Seventeen-free reading: a minibinder for a GCN5-related N-acetyltransferase

The target is a GCN5-related N-acetyltransferase from Fluviicola.

Target sequence: MNQNQVNIRKYEAADHNACMDAFKTNVPKYFTLEEVNEYEQFLAKLDNPEVLDNPLYYVMELENKFIGCGGIGEKEGIDGIPSITFVWGMVHNESHKKGFGEQLLQFRLGEIKLHFPTKKVILDTTQFSYTFFAKYGFKTLKITENGYGEGMHRYDMVLDESSKS

Starting binder: MSEEELIRIARELLEKAGVDVEKYEDIFKKNGKKLVEKYEELVKRELTEEEIRKFVKKFIRDESLKRG

A model of the two together, with the target as the first chain:
Amino acid sequence: MNQNQVNIRKYEAADHNACMDAFKTNVPKYFTLEEVNEYEQFLAKLDNPEVLDNPLYYVMELENKFIGCGGIGEKEGIDGIPSITFVWGMVHNESHKKGFGEQLLQFRLGEIKLHFPTKKVILDTTQFSYTFFAKYGFKTLKITENGYGEGMHRYDMVLDESSKS
Amino acid sequence: MSEEELIRIARELLEKAGVDVEKYEDIFKKNGKKLVEKYEELVKRELTEEEIRKFVKKFIRDESLKRG
Repeated sequence: MNQNQVNIRKYEAADHNACMDAFKTNVPKYFTLEEVNEYEQFLAKLDNPEVLDNPLYYVMELENKFIGCGGIGEKEGIDGIPSITFVWGMVHNESHKKGFGEQLLQFRLGEIKLHFPTKKVILDTTQFSYTFFAKYGFKTLKITENGYGEGMHRYDMVLDESSKS
Repeated sequence: MSEEELIRIARELLEKAGVDVEKYEDIFKKNGKKLVEKYEELVKRELTEEEIRKFVKKFIRDESLKRG
């Protein structure tokens, strides 16, 4: 009896087009049209890792069907403290509302706990997604109106260690 | 600071860091306000070539890693 089981694995250059397709299915609601080129430049840096040396990026699949992608990386947070951020996380819009966002989130938290157990965990997201992250212990530190462009606000968030499960 | 001066500073930093200017200058242009703030702060300390390379690499990293 076959069971449908999600597989999360490291991103490879062959995943570039699937990631771009998934990104575009989330425009304009979750990402801006202007960010399409920015995301493609991010993937190009992963494909040629000469300068962008640290992010871990992942692909999520169900029976060889692309479901979503997302990563983690170290950067300086808004407080000036080196922290681990979530990076370009998304689910293909045809796969929304099936628990895949939570599965990607929990996988990324597990990777952070394994590789960076003492670092703060941060992210930035929109007015459309911040409540999703809040359910898993992230609290908002700062809201920048139109921080991603007109009508798309930036929520800088941090994982509240006192409330973790 | 003028947009023209910002572009000149960005290209100079990328060149000194030995990084492909055309590939990476857009990150600096898009984040010009942060660049000016950090650059002015660092100029006062007379950076070595090694410190410039570290600054450029860190700037590219920090501005590329976003969106949950």

All structures and outcomes here are model predictions, untested by experiment.

Round 1. In the starting binder, our baseline, loop residue L65 rests against target P55, G73, K75 and V87, while K66 forms salt bridges with target E35 and E38 and lies against W88. What does L65->P + K66->A do?

Prediction: Computed binding goes down sharply, and no reliable pose emerges. Proline restricts the backbone and alanine removes a charge, so either could be responsible.

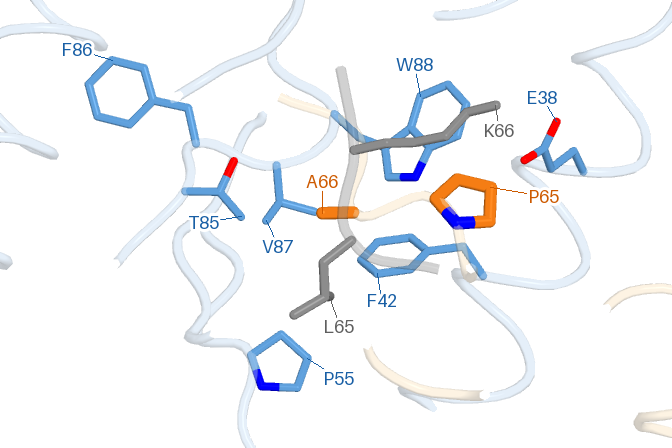
L65->P + K66->A overlaid on the baseline pose near target E38, V87 and W88, with old side chains gray, new ones orange and target residues blue. Throughout, dashed lines are the polar contacts of just the one model drawn; the description keeps to bonds found in a majority of the models.

Round 2. Binder K57, in helix 3, pairs with target D53. Binder R67, in the terminal loop, lies against target F31, W88 and Y148, pairs with E35 and hydrogen-bonds to the Y30 backbone. How does K57->N + R67->N fare?

Prediction: It scores far below the baseline, with its placement uncertain. Asparagine is short and neutral, so presumably neither salt bridge survives.

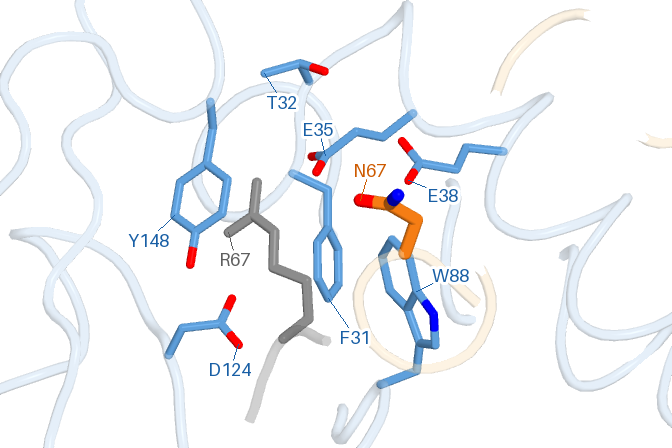
R67->N overlaid on the baseline pose near target F31, E35 and W88.

Round 3. Binder R61, in helix 3, touches target L52 and E74 and hydrogen-bonds to the E74 backbone. What follows from R61->Y?

Prediction: Predicted affinity is much lower, and the pose is unresolved. A rigid ring probably cannot reproduce arginine's flexible reach to that backbone.

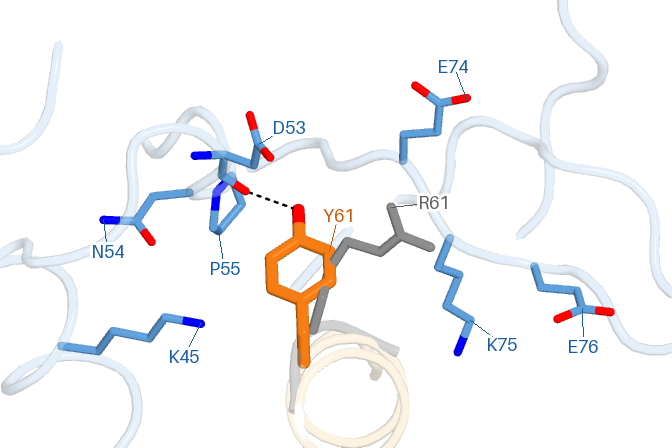
R61->Y near target D53, E74 and K75.

Round 4. Binder D62, in helix 3, touches target K75 and hydrogen-bonds to the E76 backbone, close to that residue's like charge. What about D62->S + K57->R, which also changes target D53's partner?

Prediction: The pair underperforms in silico. R57 finds no lasting contact, S62 keeps only a backbone hydrogen bond to target K75, and binder K58 loses its salt bridge to target E76. These losses may outweigh the relief from repulsion.

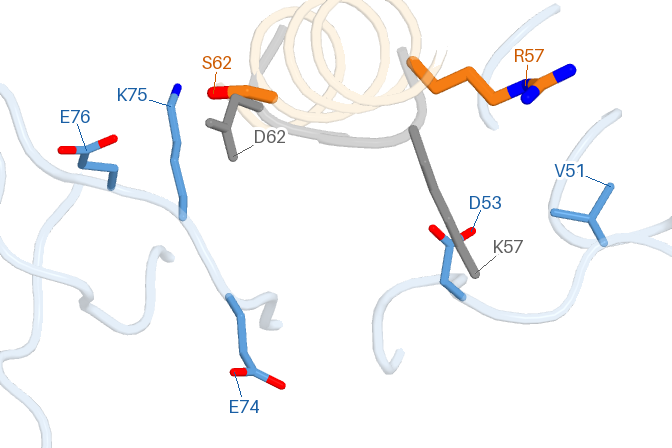
D62->S + K57->R near target D53, K75 and E76.

Round 5. Binder R67 sits among the target's aromatic rings and pairs with its E35. What is the effect of R67->E?

Prediction: Computed binding goes down steeply, leaving no dependable pose. The reversed charge likely repels target E35.

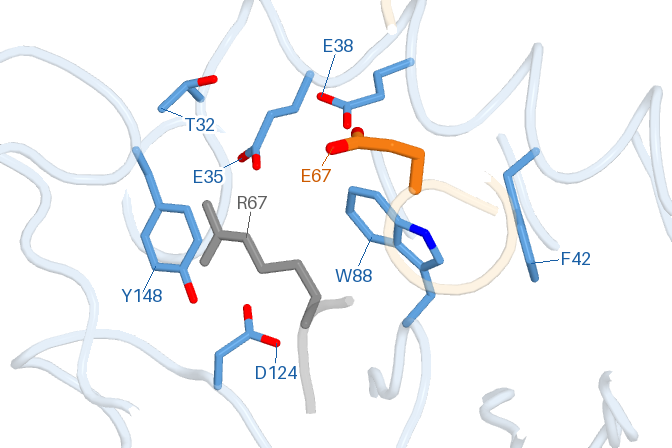
R67->E overlaid on the baseline pose near target E35, W88 and Y148.

Round 6. Binder E63, in helix 3, only grazes target E38, while R67 pairs with target E35. How does E63->V + R67->K compare?

Prediction: It is far inferior by the score and has no settled pose. Keeping a positive charge at 67 does not suffice here, though valine may share the blame.

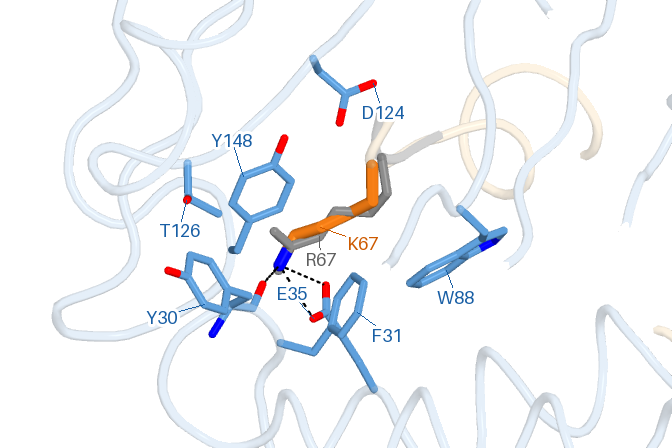
R67->K near target Y30, E35 and W88.

Round 7. Binder L65 contacts target P55 and V87, and R67 contacts target F31, W88 and Y148. What happens with L65->E + R67->V?

Prediction: Predicted affinity is far lower, without a trustworthy pose. Glutamate may put a charge against nonpolar surface, and valine lacks arginine's length and charge.

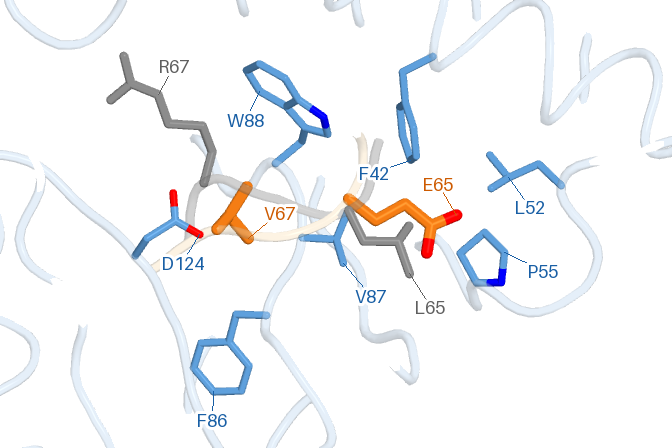
R67->V + L65->E overlaid on the baseline pose near target P55, V87 and W88.

Round 8. Binder L65 lies by target G73 and V87, and K66 pairs with target E35 and E38. Where does L65->Y + K66->R land?

Prediction: Its score is below the baseline's. Y65 reaches target F42 but leaves P55, while R66 keeps the salt bridges but approaches positively charged target R154. Bulk or repulsion could explain the drop.

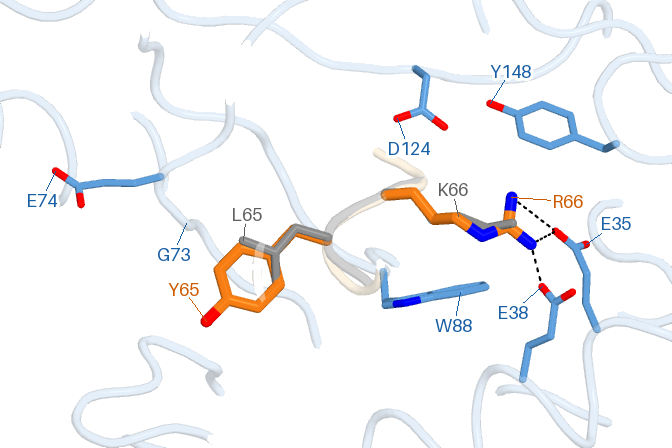
L65->Y + K66->R near target E35, E38 and G73.

Round 9. Besides its salt bridges, binder K66 makes a backbone hydrogen bond with target W88. What does K66->V do?

Prediction: Computed binding goes down. V66 keeps that bond and touches target W88 and D124, but the pose shifts. Losing this position's charge pairing is the likely cost.

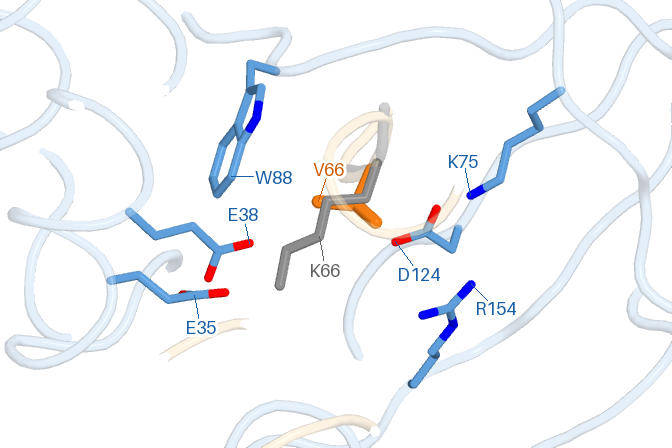
K66->V near target E35, E38 and W88.

Round 10. Binder D62 and L65 both lean on target K75. How does D62->P + L65->R turn out?

Prediction: The variant underperforms badly in silico, and its position is uncertain. Proline may disrupt the end of helix 3, and arginine may fit poorly beside target K75.

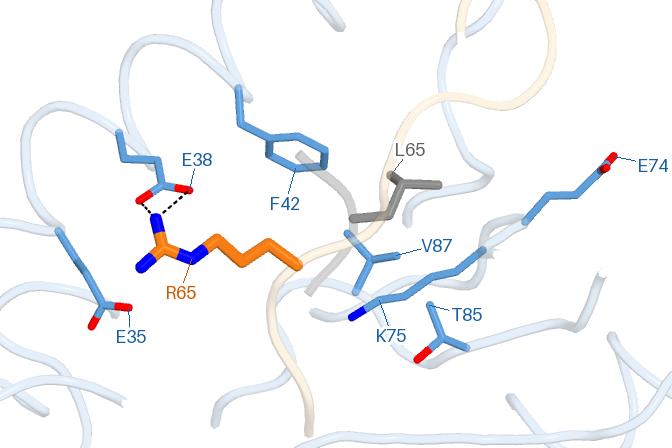
L65->R near target E74, K75 and V87.

Round 11. Binder K66 faces the acidic target residues E35 and E38. What does K66->R do alone?

Prediction: It scores about level with the baseline and is not adopted. R66 preserves the salt bridges and the contact with target W88. Either positive residue seems acceptable, which points to tyrosine as the likelier problem in round 8.

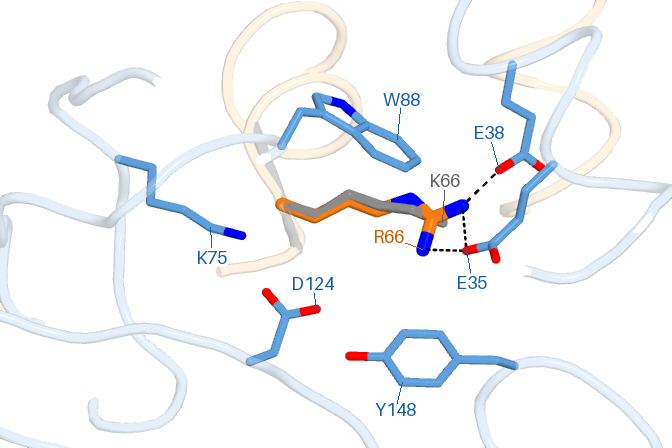
K66->R near target E35, E38 and W88.

Round 12. Binder Y24, in a loop, rests on target K45 and V51, and E63 brushes target E38. What comes of Y24->F + E63->R?

Prediction: Predicted affinity is lower. F24 only skims target Q41, and R63 gains no salt bridge. The lost packing at 24 may matter, but the swaps are not separated.

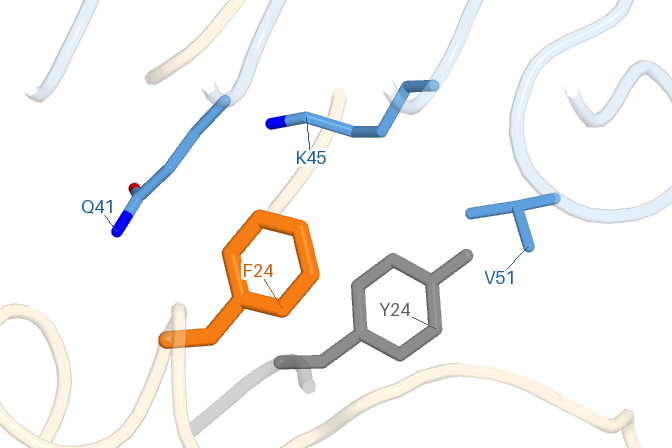
Y24->F near target Q41, K45 and V51.

Round 13. Binder L65 sits between target P55 and the strand residues G73, K75 and V87. What is the result of L65->N?

Prediction: This swap outperforms the baseline in silico and is carried forward. N65 still touches target P55 and V87 and adds a hydrogen bond to the E74 backbone. A compact amide appears to satisfy a polar group that leucine cannot. The gain comes even though binder K66 loses its salt bridge to target E35.

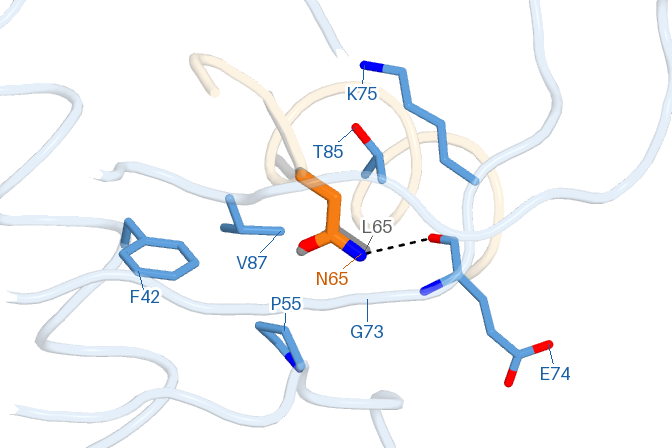
L65->N near target P55, E74 and V87.

Round 14. In the new baseline, binder Y24 contacts target K45 and L52. How does Y24->H fare?

Prediction: It is inferior by the score. H24 keeps target K45 and hydrogen-bonds to E50, but leaves L52. The new bond may not repay the lost nonpolar contact.

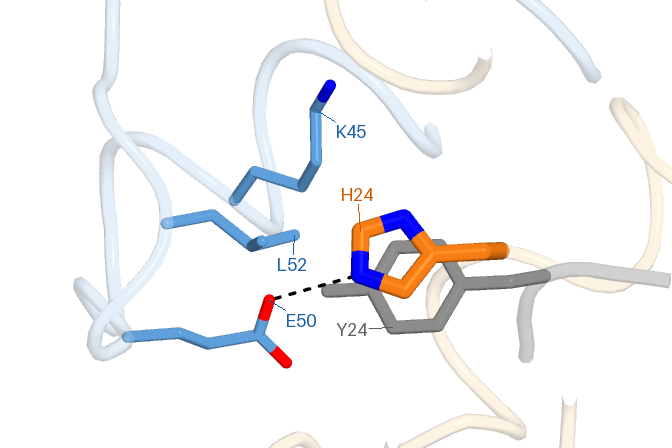
Y24->H near target K45, E50 and L52.

Round 15. Binder I27 and G32, both in helix 2, have no consistent contact with the target. What does I27->F + G32->S do?

Prediction: Computed binding goes up greatly, and the pair joins N65 in the baseline. F27 lies against target E38 and Q41, while S32 makes no lasting contact. Binder K16, A17 and V19 now meet target V51, L52 and Q41, respectively. The broader interface plausibly explains the gain, though neither swap is tried alone.

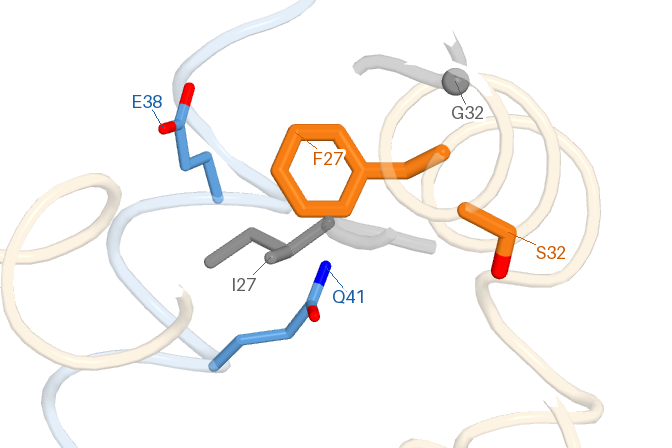
I27->F + G32->S near target E38 and Q41, with the old binder overlaid on the new pose.

Round 16. Binder R67 still contacts the target's aromatic rings, E35 and the Y30 backbone. What does R67->K do alone?

Prediction: The score falls far below the baseline. K67 keeps the ring contacts and salt bridge but loses the hydrogen bond to target Y30, and binder F27 comes off target E38 and Q41. Arginine's flat, hydrogen-bonding tip seems to supply something charge alone does not.

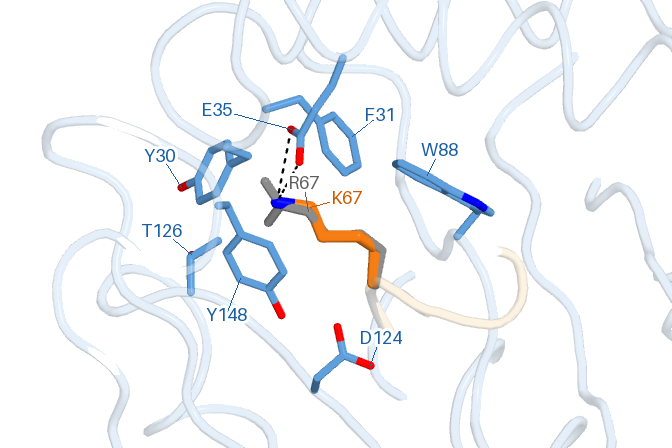
R67->K near target Y30, F31 and E35.

Round 17. Binder A17, in helix 1, touches target V51 and L52, and N65 hydrogen-bonds to the target's E74 backbone. What follows from A17->M + N65->L?

Prediction: Predicted affinity is much lower. L65 gives up that bond, M17 trades target L52 for E50, and binder K16 and V19 lose their packing. Round 13 suggests leucine costs something, and the larger methionine may also push helix 1 away.

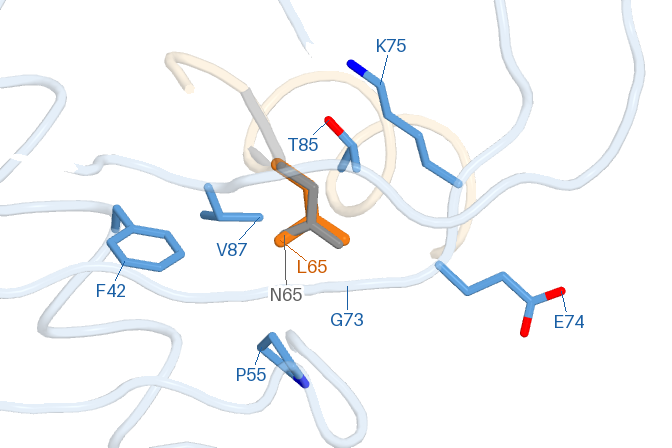
N65->L near target P55, E74 and V87.

The best design is that of round 15, carrying I27->F + G32->S + L65->N. It scores far above the start, and its interface is predicted with confidence.

Best binder: MSEEELIRIARELLEKAGVDVEKYEDFFKKNSKKLVEKYEELVKRELTEEEIRKFVKKFIRDESNKRG

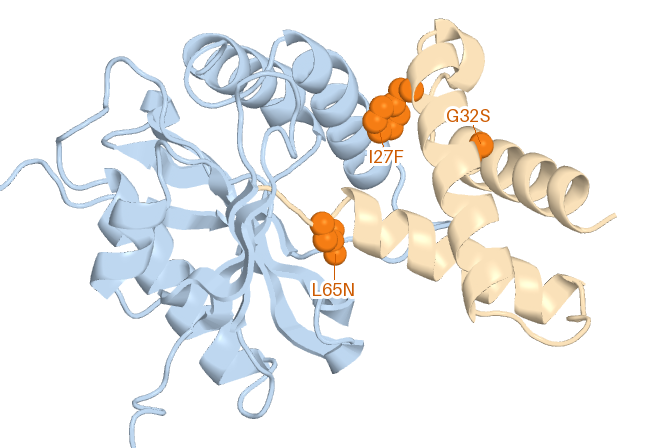
The final complex, with the target pale blue, the binder pale orange and side chains that differ from the start as orange spheres.

The predictions favor a binder whose terminal loop forms backbone hydrogen bonds with target W88, G89 and D124. On that loop, they favor arginine at 67 against the target's aromatic rings and E35, a positive residue at 66 near target E38, and a compact asparagine at 65 reaching the target's E74 backbone. Binder R61 and D62 extend the grip along target E74 to E76. Farther away, they favor keeping binder Y24, the F27 and S32 pair, with F27 against target E38 and Q41, and probably a small residue at 17 beside target V51 and L52.

The predictions argue against replacing binder R67, even with lysine, and against tyrosine at 61, valine at 66 or histidine at 24. Prolines at 62 or 65 and bulky or charged residues at 65 also look unfavorable, although they are seen only alongside other swaps.